Nanobody substitutions against an Enterococcus single-stranded DNA-binding protein

The target was a single-stranded DNA-binding protein from Enterococcus, or possibly one domain of it. The site was a largely helical surface, bordered by loops, that mixed aromatic and charged side chains.

Target sequence: LWFNQYCNLRETTYMRRADLFYQLINELDNLLVNDEFMISDMFKGFVWKKVSKADRLWLGREFLNKVKNNEVKNIKIMEKTSSNKQMYKKI

Starting nanobody, 123 residues: QVQLQESGGGLVQAGGSLRLSCTASGRTANIFFYGWFRQAPGKDREFVAAIDWFLGGTDNAGSVKGRFTISRDNAKNTVYLQMNSLKPEDTAVYYCAAANYFDIRDPESYDYWGQGTQVTVSS

In silico complex, binder last:
């Protein structure tokens, strides 16, 4: 029914985490310049609430590192929210 | 629109080494995978190796495992194929390819292709 191309490449170790990262990167194209976001905004709510805490933490660290290292471009790191969520801005 | 430029091909004796380079330019932000494919005369294009650009995972065809290593340099926007212990059967045109799809062994999943670089391994 559904087919995840990454599943054919690499067994189960990367399936859900890598898919989260790729979805996040692809969704950035839908932002307008100056839009501000947190990672959870880039997923449908019912999808995001099913993502494990471990995978949410991993995705947060991975994305932040890639922005800091200039591997993900045109994203500015903003101050965290009062609930300690990392914010970003499309530039 | 992504442009790929291969370099590093040539003539080498069996047992020798070459390093191929593939430099990407254009709109590469959503390119998740780079791959090397090769095509020998009279044969179909075959998968050689691929790399997940952002997350670092690699995959190699069984016929080159242990001899070829794919790697990348983010600052140069370049993917490498280090080819060691070369054999005459490695003789082919080597192509760099790029995709935002996940089936990295299937050439149909790759949207962008380089012109190819000839590798010839003499006995």
């Amino acid at each position: 029914l559904w087919f995840n191309q990454y599943c054919n490449l690499r067994e189960t170790t990367y399936m859900r985490r890598a898919d989260l990262f790729y979805q996040l990167i692809n969704e950035l194209d839908n932002l307008l310049v100056n839009d501000e976001f947190m990672i959870s905004d880039m997923f449908k709510g019912f999808v995001w609430k099913k993502v494990s805490k471990a995978d949410r933490l991993w995705l947060g660290r991975e994305f932040l590192n890639k922005v800091k290292n200039n591997e993900v471009k045109n994203i500015k790191i903003m101050e965290k929210t009062s609930s300690n969520k990392q914010m970003y801005k499309k530039i | 629109q992504v442009q790929l430029q291969e370099s590093g091909g040539g003539l080498v004796q069996a047992g020798g080494s070459l390093r191929l380079s593939c430099t990407a330019s254009g709109r590469t932000a959503n390119i998740f995978f780079y791959g090397w494919f090769r095509q020998a005369p009279g044969k179909d294009r075959e998968f050689v190796a691929a790399i997940d650009w952002f997350l670092g995972g690699t995959d190699n065809a069984g016929s080159v495992k242990g001899r070829f290593t794919i790697s990348r340099d983010n600052a140069k926007n370049t993917v490498y194929l280090q080819m060691n212990s070369l054999k005459p059967e490695d003789t082919a045109v080597y192509y760099c390819a790029a995709a935002n799809y996940f089936d990295i062994r299937d050439p149909e999943s790759y949207d962008y292709w380089g012109q190819g670089t000839q590798v010839t391994v003499s006995s």

Numbering runs sequentially along each chain, without an antibody scheme. Every structure and every effect on binding here was a computational prediction, and none was measured.

In the starting model, the nanobody's CDR2 placed Phe54 against target Phe21, Lys66 and Val72, and Leu55 against target Ala18, Phe21, Tyr22, Trp58 and Glu62. From CDR1, Phe32 and Phe33 met target Tyr22, while Asn30 hydrogen-bonded to target Asn26 and Asp29. CDR3 rested on target Gln5. Each round altered the template, meaning the best design up to that point.

Round 1, Asp59→Tyr/Phe102→Tyr, left predicted affinity about the same, and the template stayed. Position 59 in CDR2 had no steady contact with either side chain. In CDR3, Tyr102 kept the packing on target Gln5, reached Tyr22 and hydrogen-bonded to Asp19. Why these additions brought no gain was unclear.

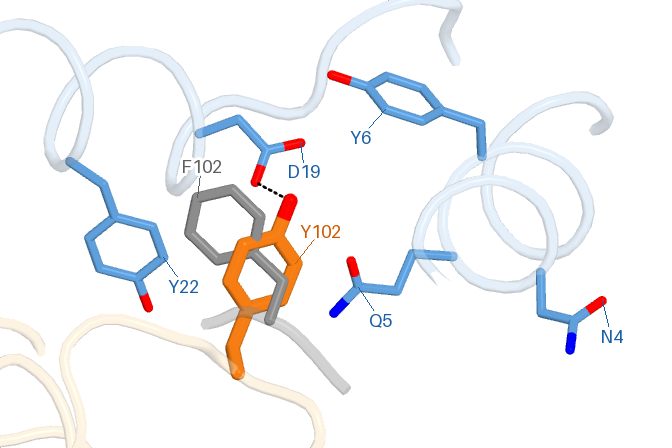
Phe102→Tyr near target Gln5, Asp19 and Tyr22, with the old side chain gray, the new one orange and target residues blue. In every panel, a dashed line is a polar contact in that particular model; the description keeps to bonds found in a majority of the models.

In round 2, Phe54→Thr/Leu55→Tyr badly underperformed in silico and was dropped. The model could not place the variant reliably. Threonine probably could not replace the CDR2 ring lying on target Phe21 and Val72, though the bulkier, more polar Tyr55 may also have contributed.

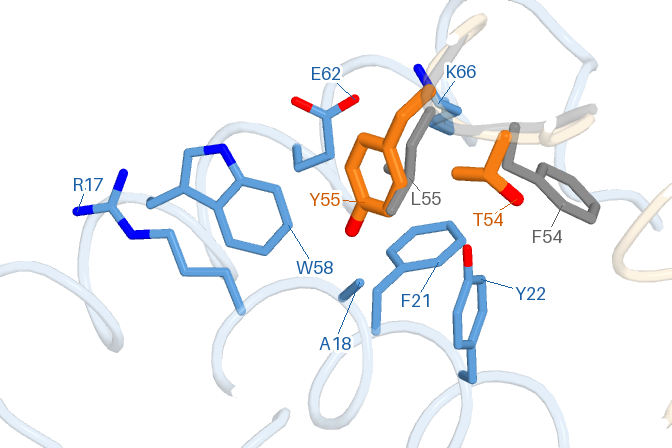
Phe54→Thr/Leu55→Tyr laid onto the earlier pose, beside target Phe21, Tyr22, Trp58 and Lys66.

Round 3 brought Phe32→Tyr/Phe102→Leu, which was far less likely to bind, by the model, and was discarded. No dependable pose emerged. The binder's Phe32 had sat against target Tyr22, Ile25 and Asn26, where an added hydroxyl might have lacked room, but that effect could not be separated from the change at 102.

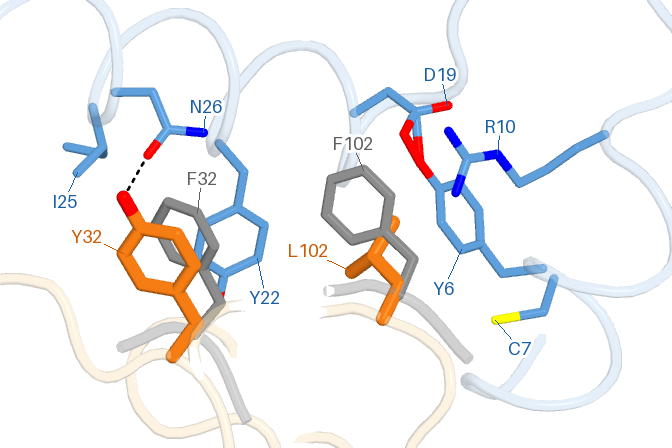
Phe32→Tyr/Phe102→Leu with target Asp19, Tyr22, Ile25 and Asn26.

Phe102→Arg, in round 4, outperformed the template in silico and was carried forward. The phenylalanine had lain on target Gln5, whereas the arginine only grazed Asp19. A positive charge near that carboxylate was a plausible advantage, although so faint a contact explained little by itself.

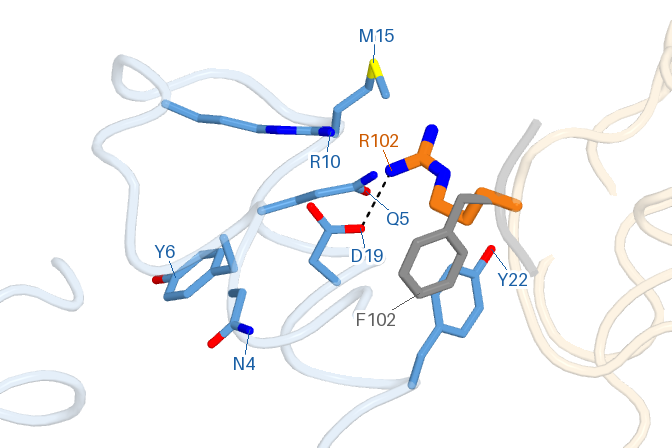
Phe102→Arg with target Gln5, Met15, Asp19 and Tyr22.

With Phe54→Tyr/Leu55→Phe in round 5, predicted affinity rose, and both substitutions entered the template. The pose shifted. Tyr54 kept target Phe21 and the backbone hydrogen bond to Lys66, left Val72, and packed on Tyr22 and Lys66. Phe55 retained the leucine's contacts with target Ala18, Phe21, Tyr22 and Trp58 and also reached Tyr14, Glu62 and Lys66, suggesting that a ring filled this aromatic patch more fully.

Elsewhere, the binder's Arg27 gained a salt bridge to target Asp29, and its Arg72 lost one to target Glu71. The binder's Asp52 stopped packing on target Tyr22 and gained a hydrogen bond to Tyr14. Neither substitution could be credited alone.

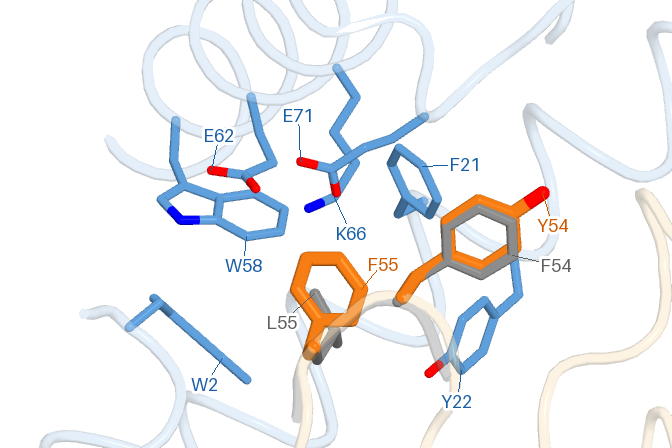
Phe54→Tyr/Leu55→Phe, with the old binder laid onto the new pose, among target Phe21, Tyr22, Trp58 and Lys66.

Round 6, Phe32→Val/Tyr54→Phe, was computed to be strongly unfavorable and was not kept. Val32 still touched target Tyr22 but no longer reached Ile25 or Asn26, and the binder's Asn30 lost its hydrogen bond to Asn26. Phe54 remained well packed, on target Phe21, Ile25, Lys66 and Val72. Since earlier templates had accommodated Phe54, the shortened CDR1 side chain was the likelier cause.

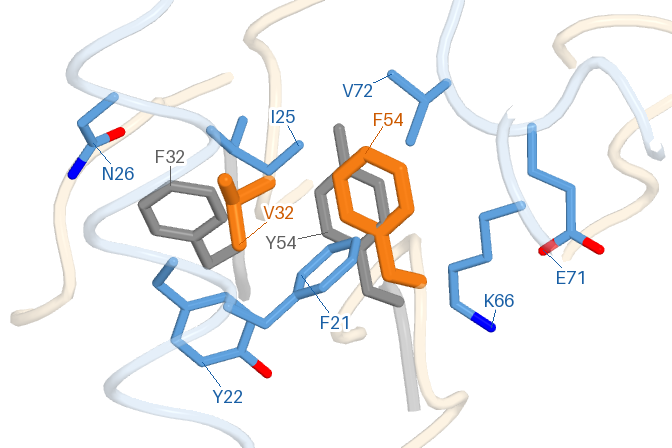
Phe32→Val/Tyr54→Phe with target Phe21, Tyr22, Ile25, Asn26 and Lys66.

Phe55→Arg/Ile104→Met, in round 7, was expected to reduce affinity sharply, so the template stood. The variant found no convincing placement. Ile104 in CDR3 had made no steady contact, which pointed toward position 55, where a flexible, charged chain replaced a ring nestled among the target's aromatics.

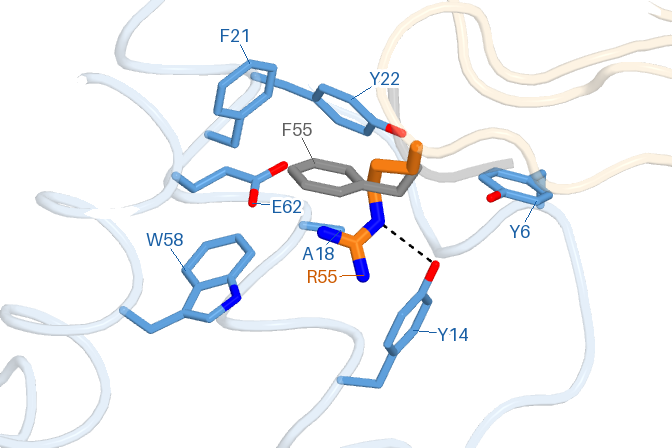
Phe55→Arg with target Tyr14, Phe21, Tyr22, Trp58 and Glu62.

Round 8 made the single substitution Tyr54→Ser, and predicted affinity fell steeply. The model no longer settled on a pose, and serine was rejected. It offered a hydroxyl but no ring to cover target Phe21, Tyr22 and Lys66, so the ring appeared to be the essential part of the tyrosine.

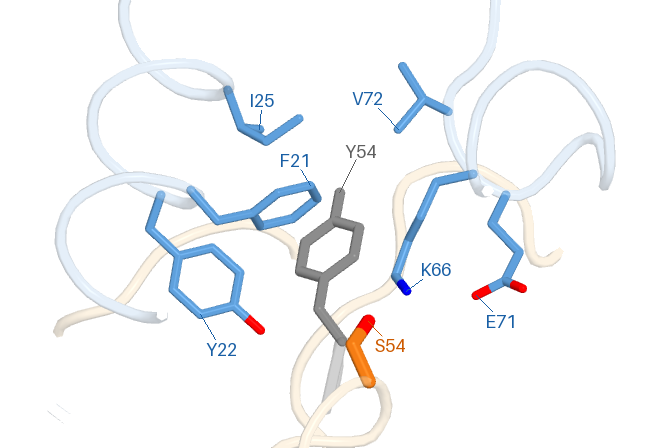
Tyr54→Ser with target Phe21, Tyr22 and Lys66.

Tyr54→Trp, in round 9, underperformed in silico and was set aside. The indole kept the packing on target Phe21, Tyr22 and Lys66 and extended to Glu71 and Val72, but the pose shifted and the backbone hydrogen bond to Lys66 disappeared. The larger ring may have fitted only by displacing the loop.

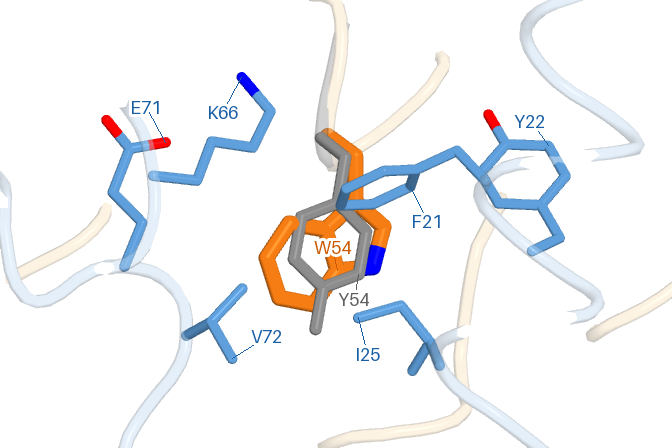
Tyr54→Trp with target Phe21, Tyr22, Lys66, Glu71 and Val72.

In round 10, Phe55→Glu made the nanobody much less likely to bind, by the model, and the phenylalanine stayed. No reliable complex was predicted. A carboxylate would be costly to bury against target Ala18, Phe21 and Trp58, and nearby Glu62 could have repelled it.

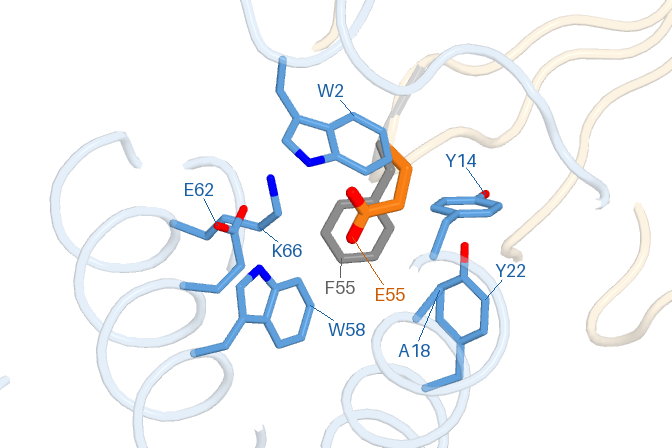
Phe55→Glu laid onto the earlier pose, beside target Ala18, Tyr22, Trp58 and Glu62.

Round 11, Ala29→Gln/Gly57→Pro, was expected to enhance affinity and became the template. In CDR1, Ala29 had only brushed target Ile25, whereas Gln29 packed on Val72 and hydrogen-bonded to the backbone of Lys73. In CDR2, Gly57 had scarcely met target Phe3, whereas Pro57 lay on Leu9 and Tyr14 and may have stiffened the loop. The binder's Asp52 and Arg102 also gained packing on target Tyr14, with Arg102 adding a hydrogen bond to it. Either substitution, or both, could have supplied the benefit.

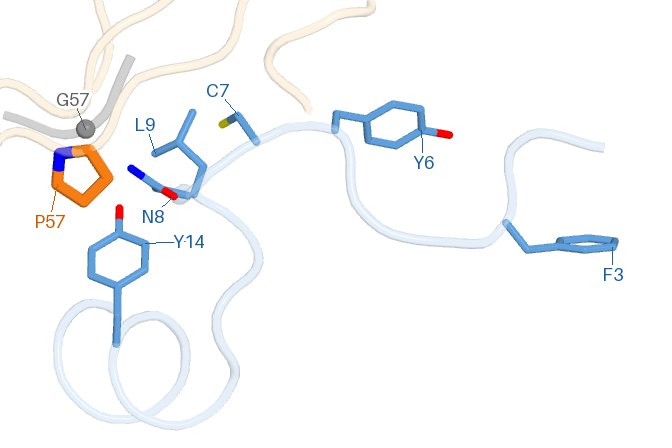
Gly57→Pro with target Phe3, Leu9 and Tyr14.

Tyr54→Asn/Asn100→Pro followed in round 12, and predicted affinity dropped a long way, leaving the template unchanged. Asn54 hydrogen-bonded to target Tyr22 and still touched Lys66, but lost Phe21. In CDR3, proline removed the hydrogen bond from Asn100 to target Asn26. A new contact between the binder's Tyr101 and target Trp2 evidently did not compensate.

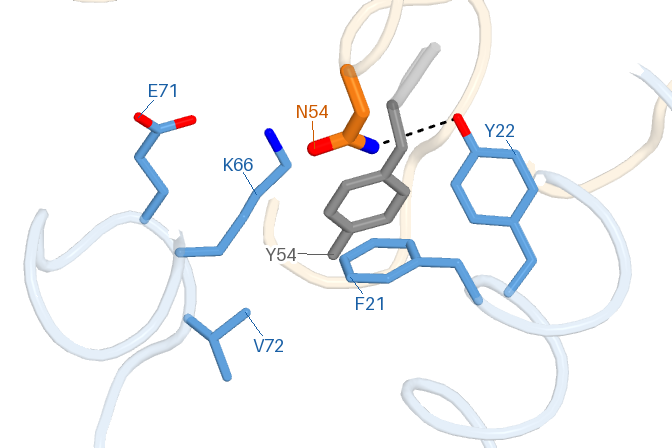
Tyr54→Asn with target Phe21, Tyr22 and Lys66.

Round 13, Gln29→Tyr/Arg105→Asn, was computed to be unfavorable and was not adopted. The binder's Tyr29 packed on and hydrogen-bonded to target Asp29, abandoning Val72 and the Lys73 backbone, while its neighbor Asn30 lost the bond to target Asn26. Position 105 in CDR3 went from no steady contact to a glancing one with target Arg10, so the CDR1 rearrangement seemed the more probable cause.

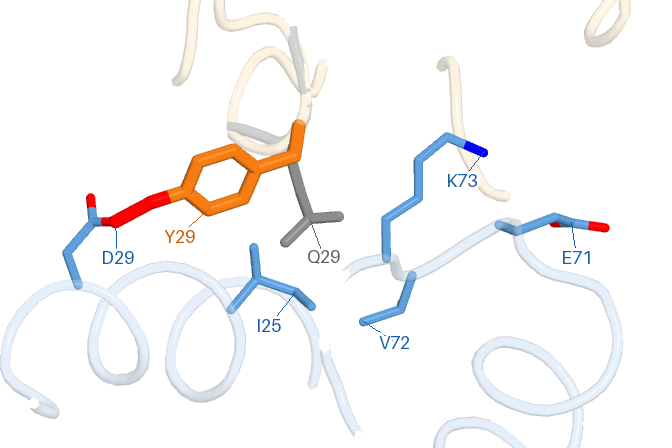
Gln29→Tyr with target Asp29, Val72 and Lys73.

In round 14, Tyr54→Glu/Phe55→Tyr underperformed severely in silico and was discarded. The binding mode became uncertain. Glutamate removed the ring from target Phe21 and Tyr22, which might have been enough to explain the result. As in round 2, Tyr55 came paired with loss of the ring at 54, so its own effect remained unknown.

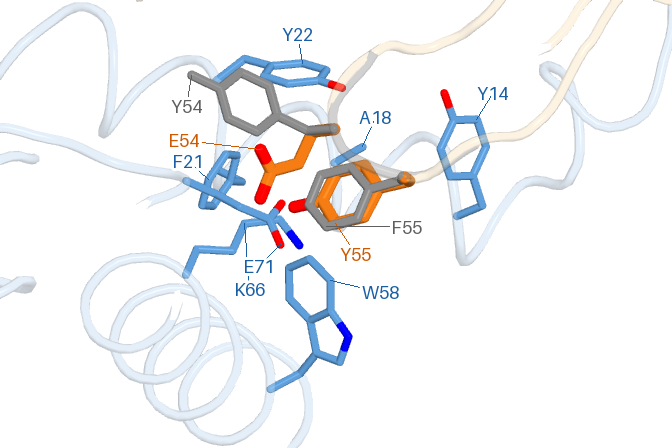
Tyr54→Glu/Phe55→Tyr laid onto the earlier pose, beside target Phe21, Tyr22, Trp58 and Lys66.

Phe33→Pro/Ala50→Ser, in round 15, was expected to reduce affinity greatly and was dropped. Phe33 had bridged target Leu9 and Tyr22, and Ala50 in CDR2 had lightly touched Leu9, but neither replacement held a steady contact. The binder's Asp52 lost its packing on target Tyr14, and Arg102 lost both its packing on target Met15 and the salt bridge it had by then formed with Asp19. Removing the ring, or distorting CDR1 with proline, probably loosened this whole side of the interface.

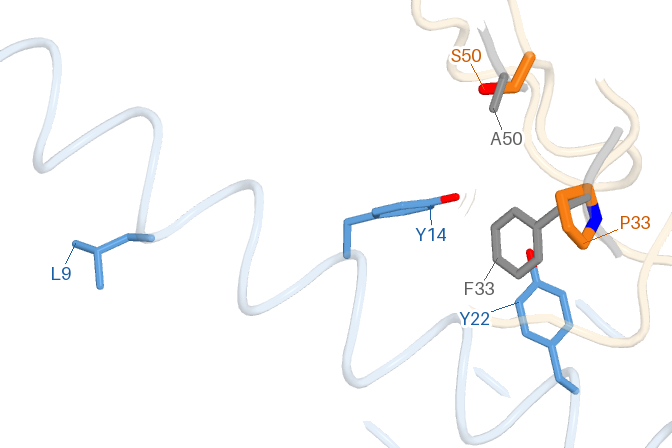
Phe33→Pro/Ala50→Ser with target Leu9, Tyr14 and Tyr22.

Round 16, Arg27→Tyr, was computed to be roughly neutral, and the arginine was retained. By this stage Arg27 in CDR1 only skimmed target Asp29. Tyrosine packed on that residue and hydrogen-bonded to it, but the binder's Asn30 lost its bond to target Asn26, so gain and loss may have cancelled.

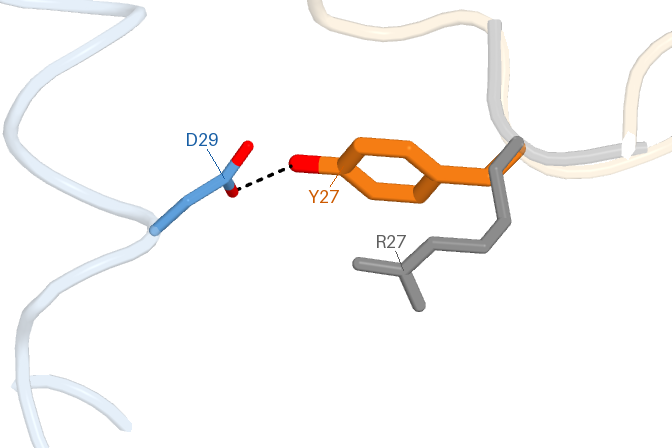
Arg27→Tyr with target Asp29.

With Gln29→Leu in round 17, predicted affinity fell, and the glutamine stayed. Leucine kept target Val72 and added Ile25, but could not hydrogen-bond to the Lys73 backbone. This single substitution suggested that the polar bond was worth more than extra hydrophobic packing.

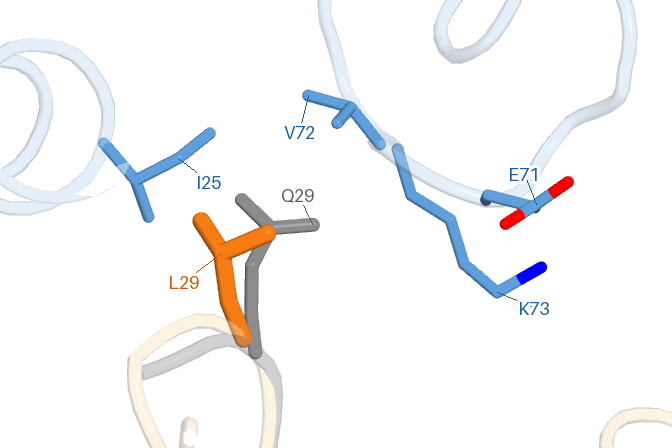
Gln29→Leu with target Ile25, Val72 and Lys73.

The best design overall was the round 11 template, carrying Ala29→Gln/Phe54→Tyr/Leu55→Phe/Gly57→Pro/Phe102→Arg. It far outperformed the starting nanobody in silico, and its interface was predicted with confidence.

Final sequence: QVQLQESGGGLVQAGGSLRLSCTASGRTQNIFFYGWFRQAPGKDREFVAAIDWYFGPTDNAGSVKGRFTISRDNAKNTVYLQMNSLKPEDTAVYYCAAANYRDIRDPESYDYWGQGTQVTVSS

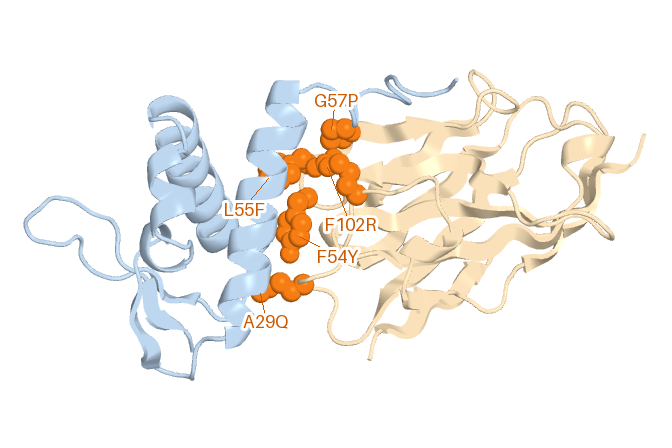
The whole final complex, with the target pale blue, the binder pale orange and side chains that differ from the start as orange spheres.

The predictions favored an aromatic core built around target Phe21 and Tyr22. On the binder, that meant a single ring at 54, preferably tyrosine in the combinations tried, and phenylalanine at 55 reaching target Tyr14 and Trp58. They also favored keeping Phe32 and Phe33 against target Tyr22, although these were only ever changed alongside other residues.

Around that core, the model preferred specific polar partners. The binder's Gln29 bonded to the target's Lys73 backbone, Asn30 and Asn100 to target Asn26, and Asp52 to target Tyr14 and Tyr22. Its Arg102 paired with target Asp19 and bonded to Tyr14 and the Leu9 backbone, while Pro57 covered target Leu9 and Tyr14.

The predictions argued against small, polar or charged replacements for the ring at 54, tryptophan there, charge at 55, shrinking the CDR1 phenylalanines, and exchanging the amide at 29 for a hydrophobic side chain.